The target was Rsd/AlgQ from Alcanivoracaceae, a regulator of the RNA polymerase sigma(70) subunit. Its site was a helical surface with exposed nonpolar side chains among charged ones.

Target sequence: MASSTSAALAQWQRIEALVQAWLDERQQLIVLLCTMQGLKGLSTPQPYDNPQPMHRQVQRFCQLLMDYISAGYFEVYRELVNEARHFHRENPALTRQIMQKLDSSTDAALAFNEDFEHPNQCLAQRKVLPQRISALMETLEERFALEDQLILSIHQQEPPRQQATH

Starting minibinder, 87 residues: SRLTFDKLQLLATFYLRRRRRRAARASGSEAEMLDALIAAIREAGGDEDELEELFEEFEEDYGDDAVDILEELFDFLDELEDDDDDD

The predicted pose of the binder on its target:
């Protein structure tokens, strides 16, 4: 009884740490994406306090984008669904719906990485890069909302002991 | 799910590269294992049967850690597809 409760708390804490580390990556991704959109950086008192070549910024963004997307599938989504099963909060219809809706933004992220990851391709396509960044931003906003929905529906702020009093 | 095998393989490669960068700061033996796994996935070249044989070999050599994440993702996606029978 006590060891079962302790194991549940340890699992919850592990998933909380996993999600927080992943959302920290998301925050870094958002900051870099906003920097590449350029308008706020150009309008600020520090218009280019880090004037790196464009292709280097895009390369860094692409790596972080692939890191974020892949970690979502291989670490976060699976662990959240396992948590829902463990605490009897499964909603397979909602999970399936969310996972299917992620597919289009995954495709958009992969296409962006394929088109812009290498400096020569990035420089060759620099004219369309602002349009592609804006489009990707909109797509990622939809993705983040779906991922937040999954997190909020499954992973409570409070430890699982409150769930076990059923 | 709508994930094709080609996309799953590509995402798996990006994920393993992410783990590899993190492992280089922590453990040389994990880094060697990840380098070998990335190379073997590339060698399988999209052949799912070869990839399954690879997972069995790596599990034997390195224990569950090397392949657990990939196998768990495949199982997770299969579980979601089974629920699509209603469609």

Every structure and binding effect described here was predicted, and none was measured. The starting design, which met the target mainly through helices 1 and 4, was the first baseline. Each variant was built on the current baseline and compared with it.

The first variant combined L8A and F76I, where binder Leu8 had grazed target Phe74 and binder Phe76 had rested on target Met99. Predicted affinity was about level, and the baseline stayed. Ala8 made no steady contact, while Ile76 met target Phe74 and Arg78, perhaps trading one packing arrangement for another.

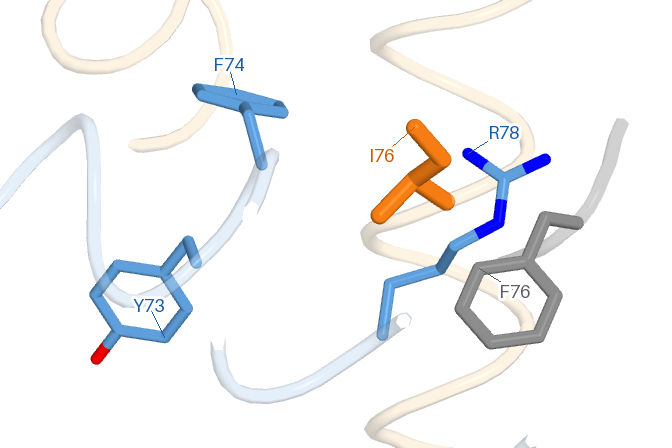
F76I near target Tyr73, Phe74 and Arg78, with the old binder overlaid on the new pose (old side chain gray, new orange, target blue). In every panel, a dashed line is a polar contact in that particular model; some don't hold up in repeat predictions, and the text doesn't count them.

A12I and F14P changed helix 1 residues that lay against target Phe74 and Met66, respectively. The calculation disfavored the pair. Both contacts survived, but binder Leu11 lost target Thr106 and binder Tyr15 lost its hydrogen bond to target Glu75. Proline, which cannot donate a backbone hydrogen bond, may have distorted the helix.

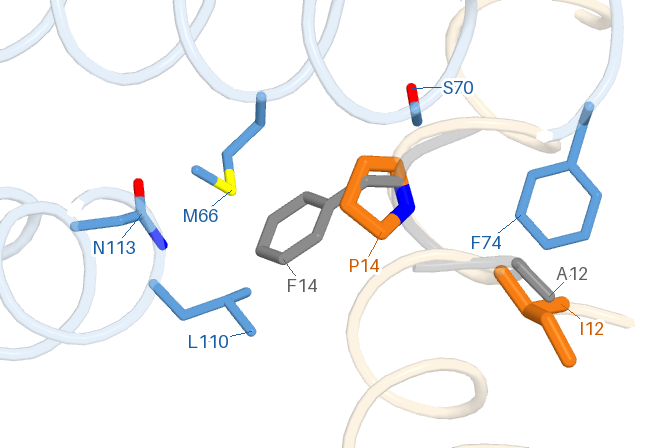
F14P and A12I with target Met66, Ser70 and Phe74.

Q9V altered a position without steady contact, and E72T removed a glutamate that paired with target Arg78 but sat near target Glu79. This variant was superior by the score and became the baseline. Thr72 packed against target Phe74 and Arg78. Relief of charge repulsion plausibly outweighed the lost salt bridge, although Q9V may also have contributed.

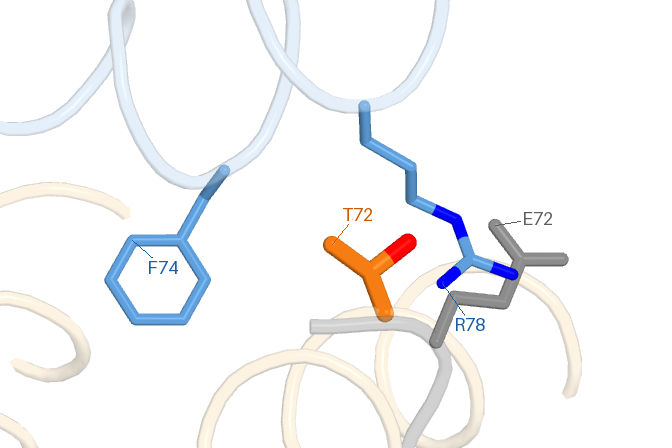
E72T beside target Phe74 and Arg78.

Y15K replaced a ring spanning target Ser70, Ala71, Phe74 and Glu75, while R18W replaced an arginine bridging target Glu25 and Glu75. Predicted affinity was far lower. The binder could not be placed reliably, possibly because ring packing and charge pairing were removed together.

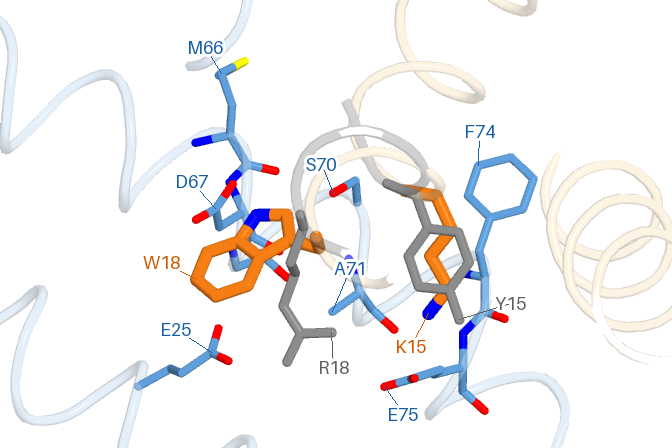
R18W and Y15K overlaid on the earlier pose, near target Glu25, Asp67, Phe74 and Glu75.

L8A returned with A12Y, at positions that respectively brushed and pressed against target Phe74. The calculation favored this variant, and both substitutions were kept. Tyr12 packed against that same phenylalanine, binder Leu11 gained target Leu110, and binder Asp86 paired with target Arg96. Ring against ring packing, perhaps eased by the smaller Ala8, could explain the gain, even though binder Thr72 and Leu73 left target Phe74.

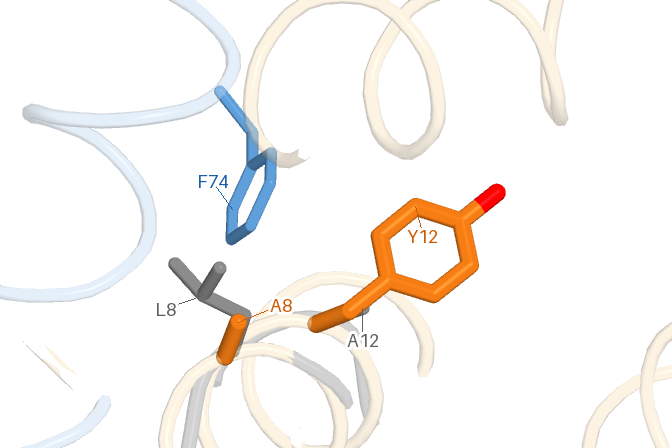
A12Y and L8A around target Phe74.

L11T shortened a leucine touching target Tyr73, Phe74, Thr106 and Leu110, and R18Q removed the charge facing target Glu25 and Glu75. The score was essentially unchanged, so neither was retained. Thr11 met target Ser70, Tyr73 and Phe74, while Gln18 hydrogen bonded to target Ser70 and the Asp67 backbone. These bonds may have offset the lost salt bridges.

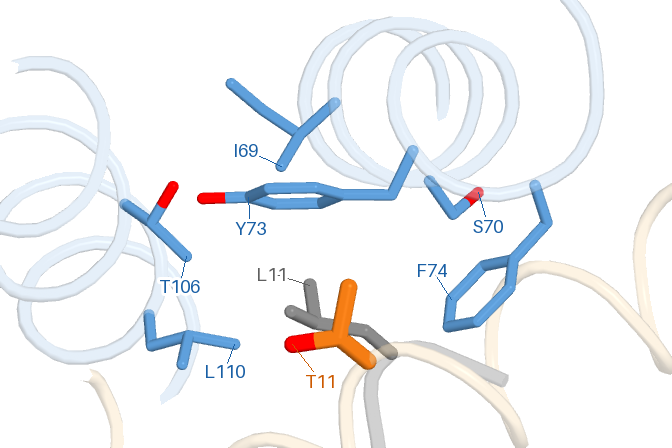
L11T among target Ser70, Tyr73, Phe74, Thr106 and Leu110.

A8L and F14P replaced an alanine skimming target Phe74 and a ring resting on target Met66. They were expected to hurt binding severely. Leu8 packed against target Phe74 and Pro14 against target Met66 and Ser70, but binder Leu3 and Leu11 lost target Thr106. Helix distortion was again a likely cause, perhaps compounded by crowding around binder Tyr12.

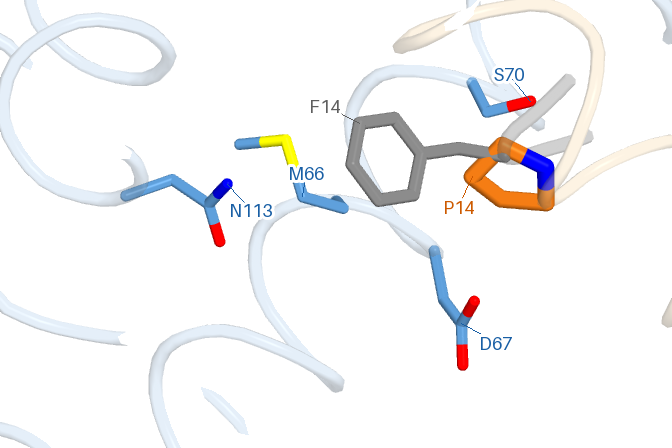
F14P with target Met66, Asp67, Ser70 and Asn113.

L10R changed a leucine lying on target Leu110, and D86A removed a salt bridge to target Arg96. The calculation was indifferent, and the baseline held. Arg10 only skirted target Leu110 and Glu114, and Ala86 scarcely reached target Arg96, suggesting that the original contacts mattered little in this background.

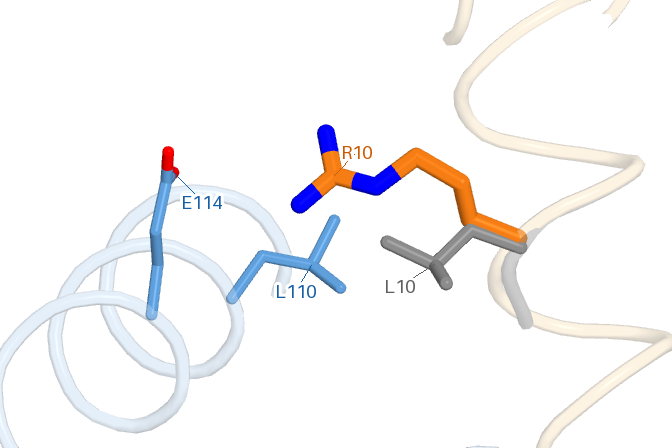
L10R near target Leu110 and Glu114.

R25P, in a loop, and R42E, in helix 2, replaced binder arginines with no lasting target contact. Predicted affinity was higher, and both substitutions entered the baseline. Neither new residue engaged the target, so direct contacts did not explain the gain; a stiffer loop or altered charge balance might have.

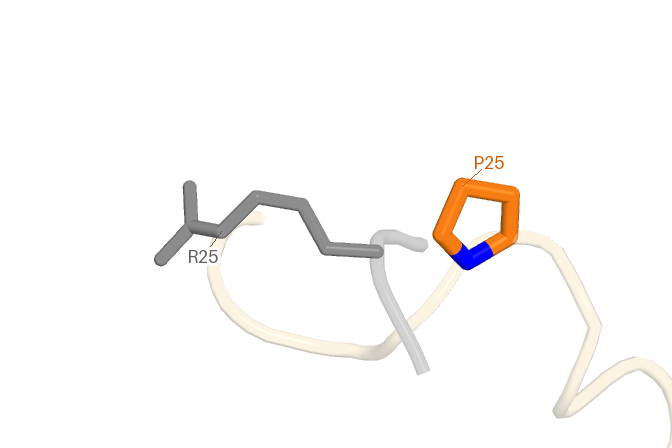
R25P, with no target residue close enough to draw.

L10R and F76I were then combined, where binder Leu10 touched target Leu110 and binder Phe76 now lay against target Tyr73 and Phe74. The variant was inferior by the score. Arg10 kept its partner, but Ile76 lost target Tyr73, and binder Arg2 and Leu3 lost contacts with target Asp103. Both substitutions had appeared in neutral variants, so the cost may have reflected their combination or the ring's new surroundings.

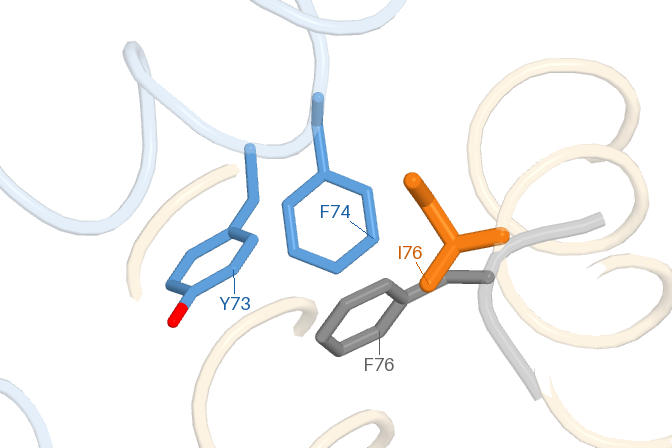
F76I against target Tyr73 and Phe74.

R2G removed an arginine that touched target Gln100 and paired with target Asp103, while L54K changed a noncontacting residue in helix 3. No appreciable effect on binding was predicted, and neither was adopted. Gly2 merely brushed target Asp103 and Asp107, suggesting that this terminal salt bridge was dispensable.

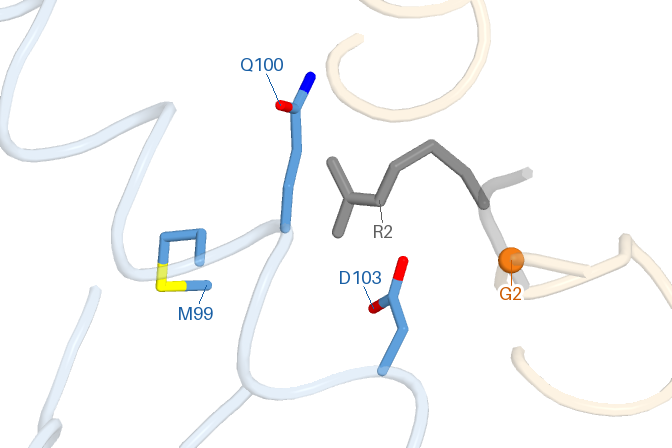
R2G near target Met99, Gln100 and Asp103.

Y15F took the hydroxyl from a ring lying on target Ser70, Phe74 and Glu75, and E79A trimmed a glutamate grazing target Met99. The variant roughly tied with the baseline, which remained. Phe15 preserved the packing and a backbone hydrogen bond to target Ser70, while Ala79 had no steady partner. The hydroxyl apparently mattered little.

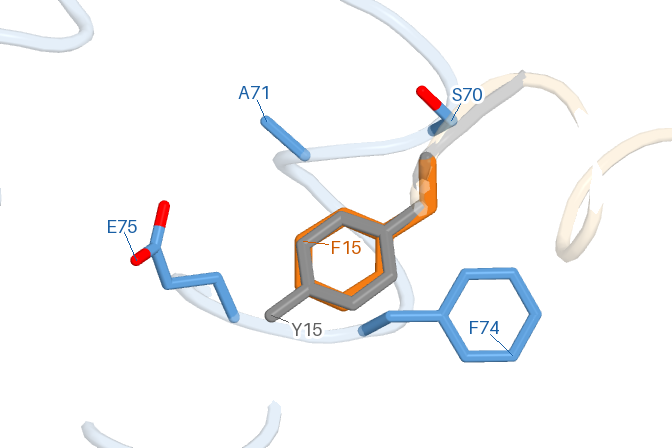
Y15F with target Ser70, Ala71, Phe74 and Glu75.

L11K replaced the leucine nestled among target Tyr73, Thr106 and Leu110, and E79L replaced the glutamate near target Met99. The calculation strongly disfavored them. No dependable binding arrangement emerged, and the cost of burying a charge at binder position 11 was a plausible reason, though E79L could not be excluded.

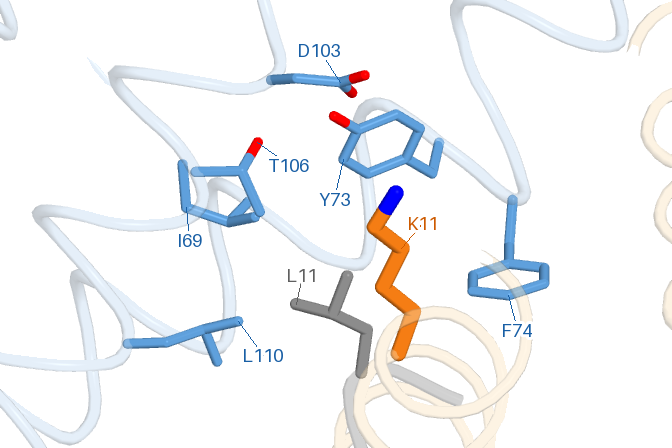
L11K among target Ile69, Tyr73, Thr106 and Leu110.

R17Q and R19K changed helix 1 arginines that lacked persistent target partners. Predicted affinity held steady, and the baseline stood. The new residues also formed no lasting contacts, consistent with positions outside the interface.

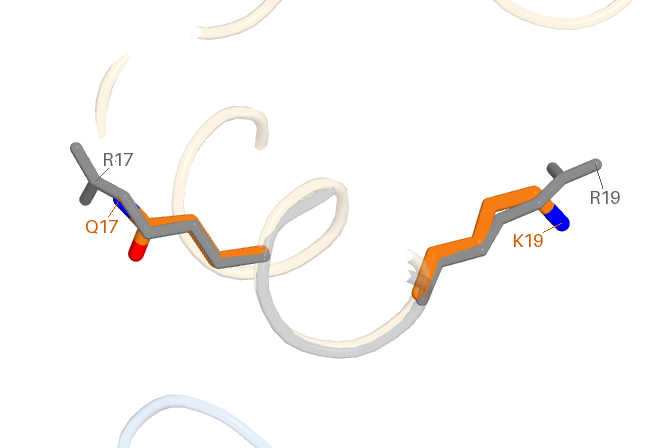
R17Q and R19K, with no target residue near enough to show.

L11F enlarged the leucine touching target Tyr73, Thr106 and Leu110, and R18Y replaced the arginine paired with target Glu25 and Glu75. By the score, this variant was far inferior. Phe11 added contacts with target Ile69, Ser70 and Phe74, while Tyr18 offered a hydrogen bond to target Glu25 in place of the salt bridges. Since the smaller Thr11 and uncharged Gln18 had been tolerated, excess bulk at either position seemed more likely than charge loss alone.

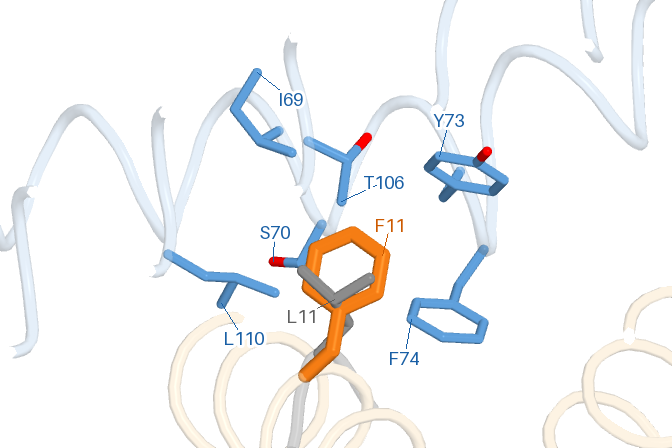
L11F among target Ile69, Ser70, Tyr73, Phe74, Thr106 and Leu110.

L3K altered a loop leucine resting on target Tyr73, Asp103 and Thr106, and Y12N replaced a ring facing target Phe74. Predicted affinity was lower. Lys3 found no steady partner and binder Arg2 lost its contacts, although Asn12 still reached target Phe74. Reduced nonpolar packing at either position could have been responsible.

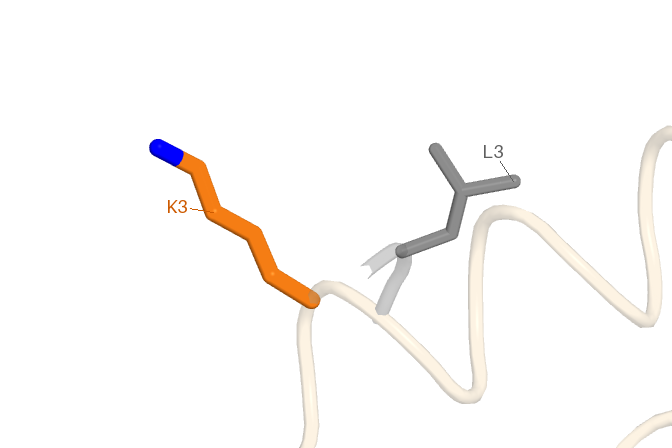
L3K, with the old binder overlaid on the new pose and no target residue close enough to draw.

Y15R replaced the ring on target Ser70, Phe74 and Glu75, and F76L the ring on target Tyr73 and Phe74. The pair was expected to hurt binding. Both new residues kept those partners and Arg15 added a salt bridge to target Glu75, but binder Arg2 disengaged. Flexible chains may have covered this surface less well than flat rings.

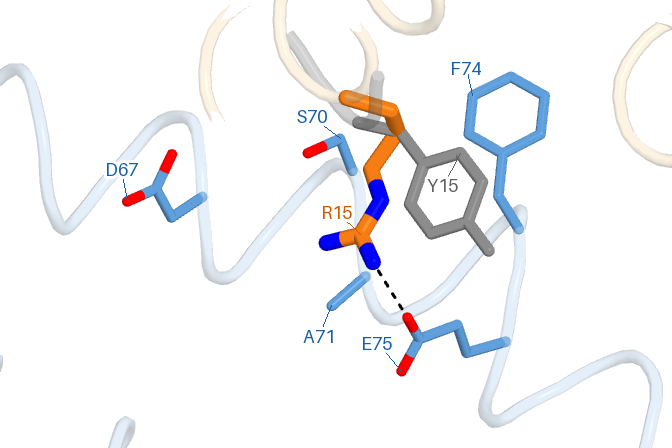
Y15R with target Ser70, Ala71, Phe74 and Glu75.

F14Y added a hydroxyl to the ring on target Met66, and D83P replaced an aspartate paired with target Arg96. The score barely moved, and neither was kept. Tyr14 retained its packing and hydrogen bonded to target Asn113 and Glu117, while Pro83 touched target Arg96 without a salt bridge. The gains and losses may have cancelled.

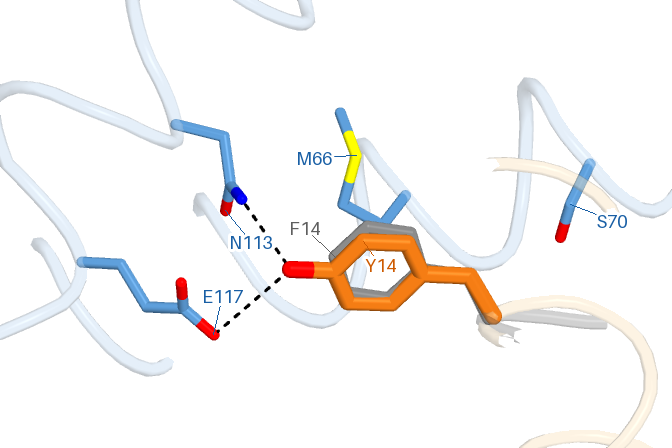
F14Y near target Met66, Asn113 and Glu117.

The best design carried L8A, Q9V, A12Y, R25P, R42E and E72T. It was far superior to the start by the score, and its interface was predicted with confidence.

Final sequence: SRLTFDKAVLLYTFYLRRRRRRAAPASGSEAEMLDALIAAIEEAGGDEDELEELFEEFEEDYGDDAVDILETLFDFLDELEDDDDDD

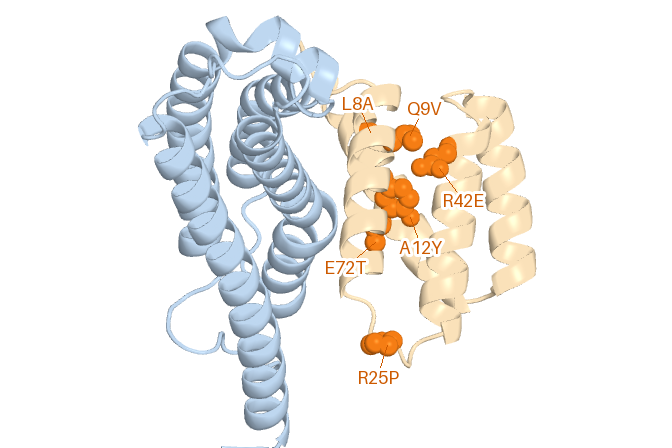
The final complex, with the target pale blue, the binder pale orange and side chains that differ from the start as orange spheres.

Because substitutions came in pairs, preferences at single positions remained inferences. The predictions favored covering target Tyr73 and Phe74 with binder Leu3, Leu11 and aromatic rings at positions 12, 15 and 76, alongside a small Ala8. Binder position 14, on target Met66, accepted phenylalanine or tyrosine, as did position 15. Around this core, binder Lys7, Arg18, Arg21 and Arg22 paired with target acids, although glutamine was tolerated at position 18, and neutral Thr72 appeared preferable to glutamate. The calculation disfavored variants with proline at binder position 14, lysine or phenylalanine at 11, large rings at 18, basic residues at 15, or lysine at 3 together with asparagine at 12.